# Minibinder variants against a Chloroflexota PqqD family protein

The target is a PqqD family protein from Chloroflexota, possibly a single domain of it.

Target sequence: MDEETILKQVDSVTYEVVAGEAILIDMETGTYFSLNDTGTVFWEALDGRTPLGDIAAQIAETYNDKAANFVGELSILADTAADDDPEIVQEHLAALAAAYGVDEEMAARYLDELQSGYRPEKADEIIADLGVDEELVLSDLADLAEEMLAEKLITVVA

Starting binder: SSLDLEEVLSRPEVRRVFEEIEDLIAEAFARAEELGLTDEDIEKLERSFIGVVLYLAERQGIITDEEFDELEEQIPGVEGRFLSGSPLRRWLQ

The two are predicted to dock like this:
């Protein structure tokens, strides 16, 4: 399955998103399926018009934008932390890490790097470290699509 | 231990899970009628929704993994297939 493949949801499958996770039901077999948060985003993008590679690019952009936003907020914390109470800084760091789903110990190392190095270069390196490779996204989505195809949850349009 | 499926399904916290998927249930049965599914297929679909409720209850921590396995065995002919183990989650590191 390649980046030009176009997929769509099968009409006899109904679904609902519950707490960010899709529950799918094949009404012809009675079999039910679940998807995690990223699988749900993928499922909802299967409109019979969008190539797999474009879906992968959109998902990768979402993750990479999130990484960039995290680093932007972390950089603001690095700028203000110099004279703040260390306990208050740690409290803000923990909250920021939790909000973005970043490991707190890793966030602390990133904060230290932003305080001790050339800020634009360090920020770019951290964004790249937290982000995703679009080609890896495409490979993982292709694997998921093969599973969905085998379960007859989707069809190939083109 | 021997959990009672009907007792578990009557618990308020499990009833709230039913309410979360109420629209899915209603849509599924409306579409089942449109597709002309047999009474047997409709009964199978009803049992599948019980499986879905138990799965969501387990995901929400209302019941344990072990409790879910025991209860699902009490539902004749239901099989859940979980795709949630997708490697996509590894991207969040």
């Amino acid at each position: 399955m390649d980046e030009e493949t176009i997929l769509k949801q099968v009409d006899s499958v109904t679904y609902e998103v519950v707490a960010g996770e899709a529950i799918l039901i094949d009404m012809e077999t009675g079999t039910y399926f679940s998807l995690n948060d990223t699988g749900t985003v993928f499922w909802e993008a299967l409109d019979g018009r969008t190539p797999l590679g474009d879906i992968a690019a959109q998902i990768a952009e979402t993750y990479n934008d999130k990484a960039a936003n995290f680093v932007g907020e972390l950089s603001i914390l690095a700028d203000t932390a110099a004279d703040d109470d260390p306990e208050i800084v740690q409290e803000h760091l923990a909250a920021l890490a939790a909000a973005y789903g970043v490991d707190e110990e890793m966030a602390a190392r990133y904060l230290d790097e932003l305080q001790s190095g050339y800020r634009p270069e360090k920020a770019d390196e951290i964004i790249a470290d937290l982000g995703v490779d679009e080609e890896l996204v495409l490979s993982d989505l292709a694997d998921l699509a093969e599973e969905m195809l085998a379960e007859k949850l989707i069809t190939v349009v083109a | 231990s021997s959990l009672d499926l009907e007792e578990v399904l009557s618990r308020p916290e499990v009833r709230r899970v039913f309410e979360e998927i109420e629209d899915l249930i209603a849509e599924a049965f409306a579409r089942a009628e449109e597709l002309g599914l047999t009474d047997e297929d409709i009964e199978k679909l009803e049992r599948s929704f019980i499986g879905v409720v138990l799965y969501l209850a387990e995901r929400q921590g209302i019941i344990t993994d072990e409790e879910f396995d025991e209860l699902e065995e009490q539902i004749p002919g239901v099989e859940g297939r979980f795709l949630s183990g997708s490697p996509l989650r590894r991207w969040l590191q």

All structures here are computed, and every binding outcome is a prediction drawn from a modeled interface rather than a measurement.

## Helix 3 and the C-terminal loop

The first variant substitutes L to K at position 45, in binder helix 3, where the leucine only grazes target I25. Versus the starting design, it is predicted to bind worse and is set aside. The lysine lies against target M27, and binder R89 loses its salt bridge to target D37. A charged side chain may be a poor match for this nonpolar patch.

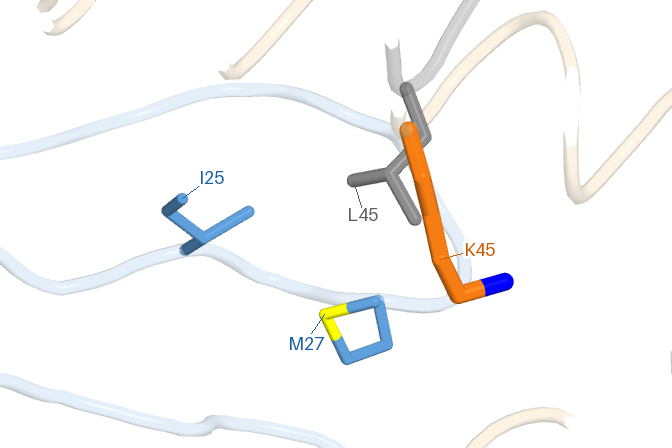
L to K at binder position 45 near target I25 and M27, with the old side chain gray, the new one orange and target residues blue. In every panel, a dashed line is a polar contact in that particular model; the text follows the consensus of the predictions, so the two can differ.

Next come S to G at position 84 and G to Y at position 85, in the loop after the binder's strand. The S84 backbone hydrogen-bonds to target S34 and N36, while G85 has no steady contact. The double change is predicted to help binding, and this variant becomes the incumbent. G84 only brushes target N36, and the Y85 backbone now supplies a hydrogen bond to that residue. The loop may settle more favorably, though neither substitution can be credited alone.

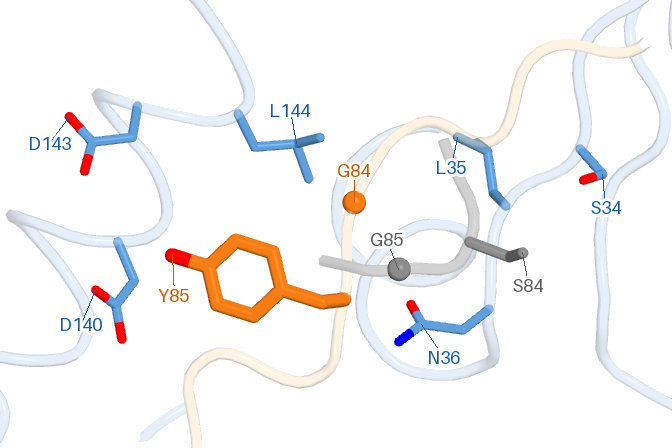
S to G at binder position 84 and G to Y at 85, with target S34, L35, N36, D140, D143 and L144.

Farther along the loop is W to Y at position 91. The tryptophan rests against target V102 and L130 and hydrogen-bonds to the L130 backbone. The substitution appears inconsequential for predicted binding, so W91 stays. The tyrosine keeps only a faint touch on target L130, but binder E79 and L83 gain contacts with the target's strand, which may compensate.

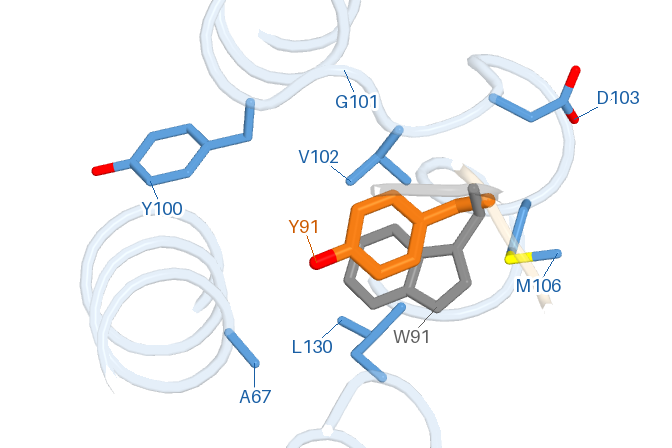
W to Y at binder position 91, with target residues including Y100, V102 and L130.

## Arginines and the binder's strand

One variant combines R to I at position 59, in helix 3, with Q to S at position 93, the C-terminus. R59 forms a salt bridge with target E21, and Q93 has no lasting contact. As modeled, the pair appears to impair binding, and it is dropped. Neither new residue engages the target. Losing the charge pair is the likeliest cause, although it is not tested separately.

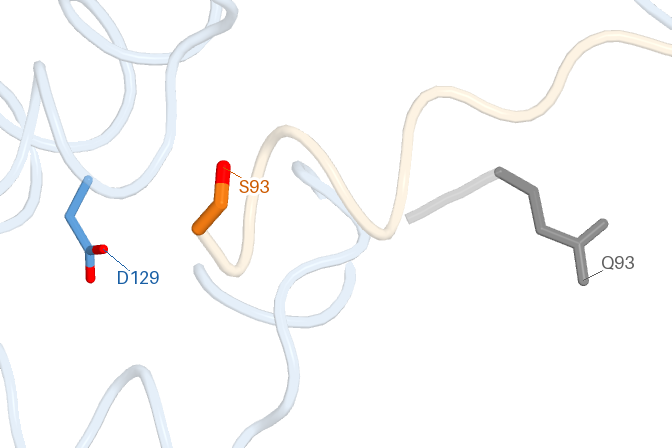
Q to S at binder position 93 with target D129, the old binder laid onto the new pose.

Another pairs R to E at position 31, in helix 2, with L to Q at position 83, in the strand. R31 hydrogen-bonds to the backbone of target D11 and lies against S12 and T14. L83 contacts target F33 and pairs its backbone with S34. Probably, these substitutions leave the binder holding the target far less tightly in the model, and the incumbent stands. The pose shifts: E31 meets target M27, Q83 makes only glancing contacts, and binder L24 loses its hold on target T14, Y15 and E16. An acid near target D11 and a polar group beside F33 are both plausible culprits.

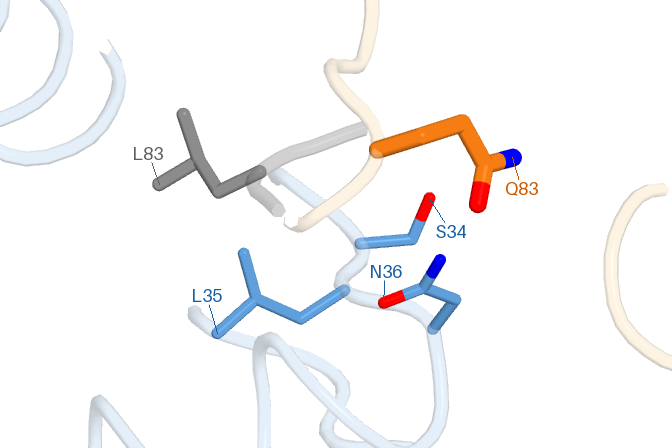
L to Q at binder position 83 with target S34, L35 and N36, the old binder laid onto the new pose.

Also in the strand is E to Y at position 79, where the glutamate skims target T31 and Y32. Predicted binding after this substitution is worse than the incumbent's, so E79 remains. The tyrosine gains a backbone hydrogen bond to target Y32, yet that bond needs no aromatic ring, and the contacts do not explain the decline.

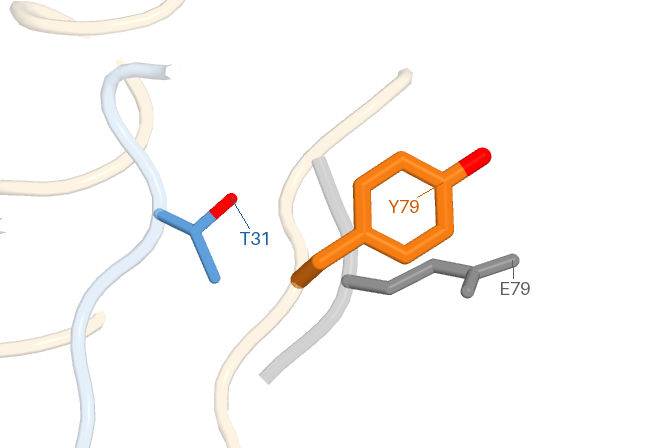
E to Y at binder position 79, with target T31.

## The helices facing target M27 and Y32

A to G at position 32, in helix 2, comes together with F to E at position 68, in helix 4. A32 makes slight contact with target M27, as F68 does with target Y32. Versus the incumbent, the variant is predicted to bind about equally well and is not carried forward. The new residues keep the same faint contacts, while binder K44 and E79 gain some nearby. Both substituted positions seem peripheral.

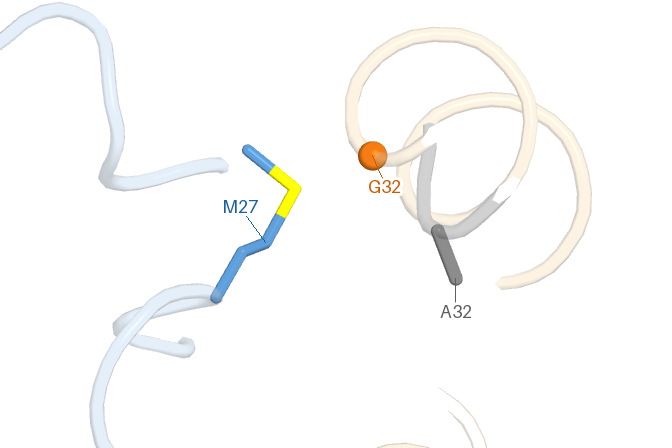
A to G at binder position 32, with target M27.

In helix 3, the substitution is S to T at position 48, where the serine hydrogen-bonds to the backbone of target G30. The change helps predicted binding and passes into the incumbent. Threonine keeps that bond and also presses against target Y32, likely because it adds a methyl group while retaining a hydroxyl. Elsewhere, binder E27 and R31 gain contacts with target T14, and binder E79 pairs its backbone with target Y32, while binder E72 loses its hydrogen bond to Y32.

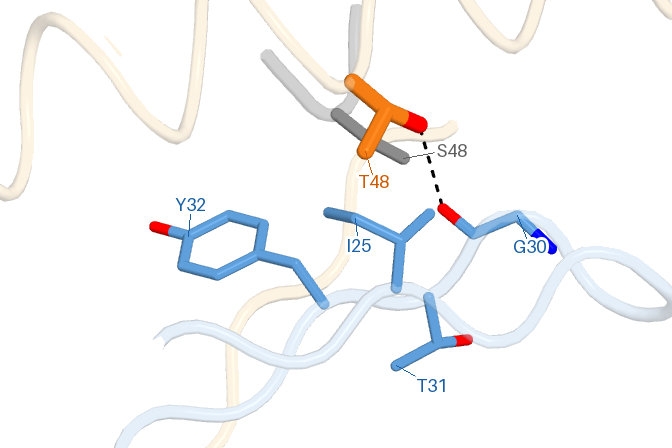
S to T at binder position 48, with target I25, G30, T31 and Y32.

One turn away is L to A at position 45, whose leucine lightly touches target I25 and M27. This appears detrimental to computed binding, and the leucine is kept. Alanine sits against target M27, and binder L37 and T48 gain contacts too, so the decline is not a simple loss of contact. With lysine also disfavored, leucine's nonpolar bulk may be supporting the binder's own helices.

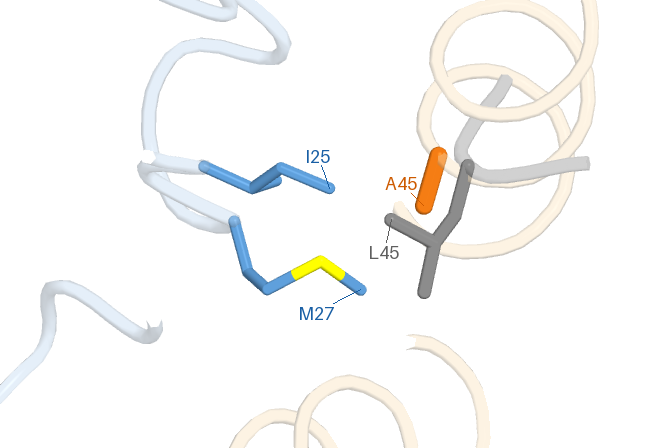
L to A at binder position 45, with target I25 and M27.

Helix 2 then receives A to V at position 28, where the alanine contacts target M27. In the model this appears to enhance binding, and the variant takes over as incumbent. Valine reaches target T14 and I25 as well as M27, although binder V78 slips off target Y32. Its branched, nonpolar side chain probably fills space that alanine leaves open.

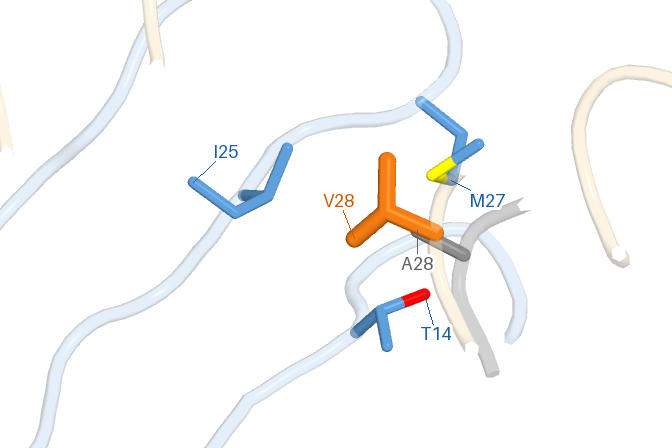
A to V at binder position 28, with target T14, I25 and M27.

Along the same helix is A to N at position 32, where the alanine is just within reach of target M27. The model suggests this leaves the binder attached less tightly, so it is discarded. Asparagine makes the same marginal contact, and binder R31 no longer lies against target T14. Since glycine was tolerated in a double substitution, a larger polar group may disturb its neighbors here.

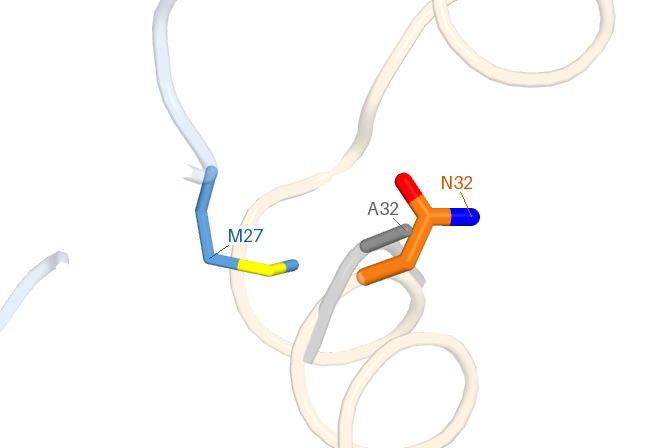
A to N at binder position 32, with target M27.

## The strand and the surrounding contacts

The next variant joins I to M at position 21, in helix 2, with G to I at position 80, in the strand. I21 grazes target E16 and V18, and G80 grazes target Y32. Predicted binding is far worse than the incumbent's, and both are rejected. The model finds no reliable placement for the binder, so new contacts cannot be read. Isoleucine might crowd the strand where glycine fits, but the methionine could also be responsible.

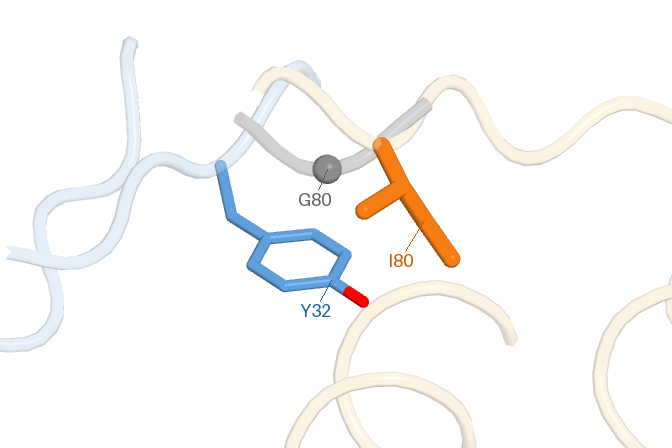
G to I at binder position 80, with target Y32.

The strand also takes F to Q at position 82, where the phenylalanine leans on target N36. Versus the incumbent, it is expected to bind about as well, and F82 is retained. Glutamine only brushes target S34, which suggests that the ring's contact with N36 contributes little.

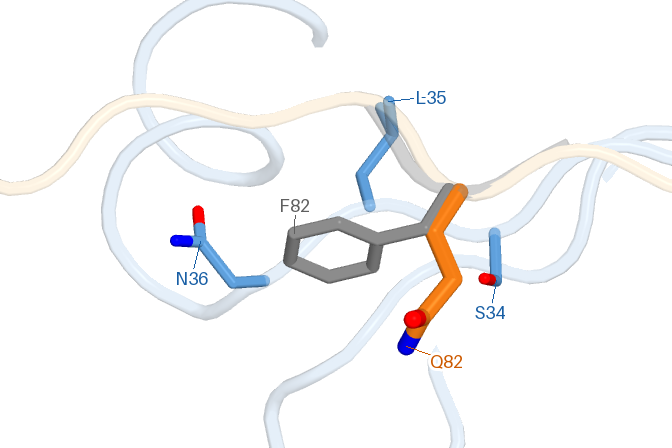
F to Q at binder position 82, with target S34, L35 and N36.

In helix 2, L to F at position 35 replaces a leucine resting on target M27. The change is neutral for predicted binding and is not adopted. Phenylalanine touches both target S12 and M27. Binder R31 gains a salt bridge to target D11 but stops lying against T14, and binder E34 comes close to the like-charged D11. These gains and costs may cancel.

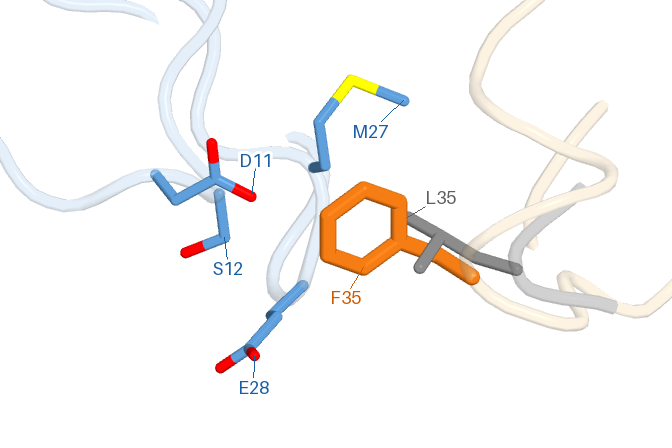
L to F at binder position 35, with target D11, S12, M27 and E28.

In helix 3, F to M at position 49 alters a residue in contact with target I25. It appears inconsequential for modeled binding, so the incumbent is unchanged. Methionine also meets target I25, though binder L24 loses its contact there. Nonpolar bulk seems sufficient, with or without a ring.

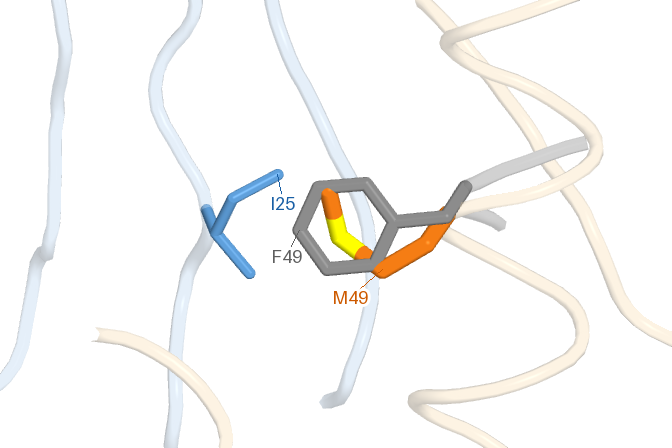
F to M at binder position 49, with target I25.

In the loop, G to N at position 84 replaces a glycine that skims target N36 and L144. What is modeled appears to leave binding essentially unaffected, and the glycine stays. Asparagine lies against target N36 and hydrogen-bonds to its backbone, while binder F82 loses contact with N36. One contact may simply replace another, and glycine does not seem essential.

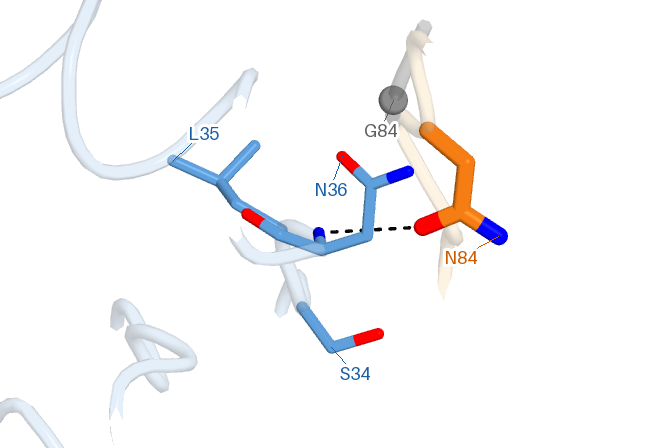
G to N at binder position 84, with target S34, L35 and N36.

V to A at position 28 is then combined with W to F at position 91. V28 contacts target T14, I25 and M27, and W91 contacts target V102 and L130. The pair probably leaves the binder less tightly bound in the model, and it is not kept. Alanine retains only a light touch on target M27, whereas phenylalanine keeps the tryptophan's partners and adds target K66, A67 and Y100. Given the earlier single substitution at 28, losing valine is the likelier cause, though the phenylalanine's own effect is unknown.

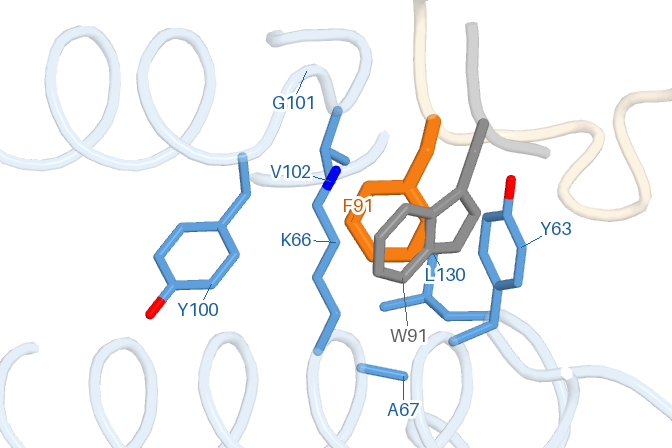
W to F at binder position 91, with target residues including K66, A67, Y100, V102 and L130.

## What the target favors

The best design carries A to V at position 28, S to T at 48, S to G at 84 and G to Y at 85. It is predicted to bind far better than the start, with a confidently modeled interface.

Final binder: SSLDLEEVLSRPEVRRVFEEIEDLIAEVFARAEELGLTDEDIEKLERTFIGVVLYLAERQGIITDEEFDELEEQIPGVEGRFLGYSPLRRWLQ

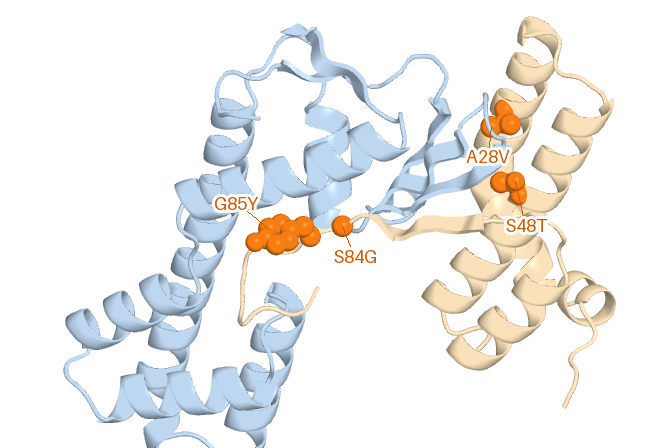
The final complex, with the target pale blue, the binder pale orange and side chains that differ from the start as orange spheres.

The predictions favor nonpolar cover over target T14, I23, I25 and M27, supplied by binder L24, V28, L35, F49, V52, Y55 and L56. Valine is preferred to alanine at 28, while 35 and 49 accept other large nonpolar residues. At 48 they favor threonine, which both hydrogen-bonds to target G30 and contacts Y32.

Binder E79, R81 and L83 pair their backbones with target Y32 and S34, and Y85 continues the hydrogen bonding to N36 and T38. Beyond these, binder P87, L88 and W91 cover target Y63, V132, V102 and L130. Binder R59, R81 and R90 meet the target acids E21, E151 and D129, and binder R31 hydrogen-bonds to target D11 and T14.

The predictions argue against lysine or alanine at binder position 45, asparagine at 32 and tyrosine at 79. They also favor leaving I21, R31, R59, G80 and L83 in place, though that evidence comes only from paired substitutions. Positions 82 and 84 look permissive, and added contacts alone do not guarantee better predicted binding.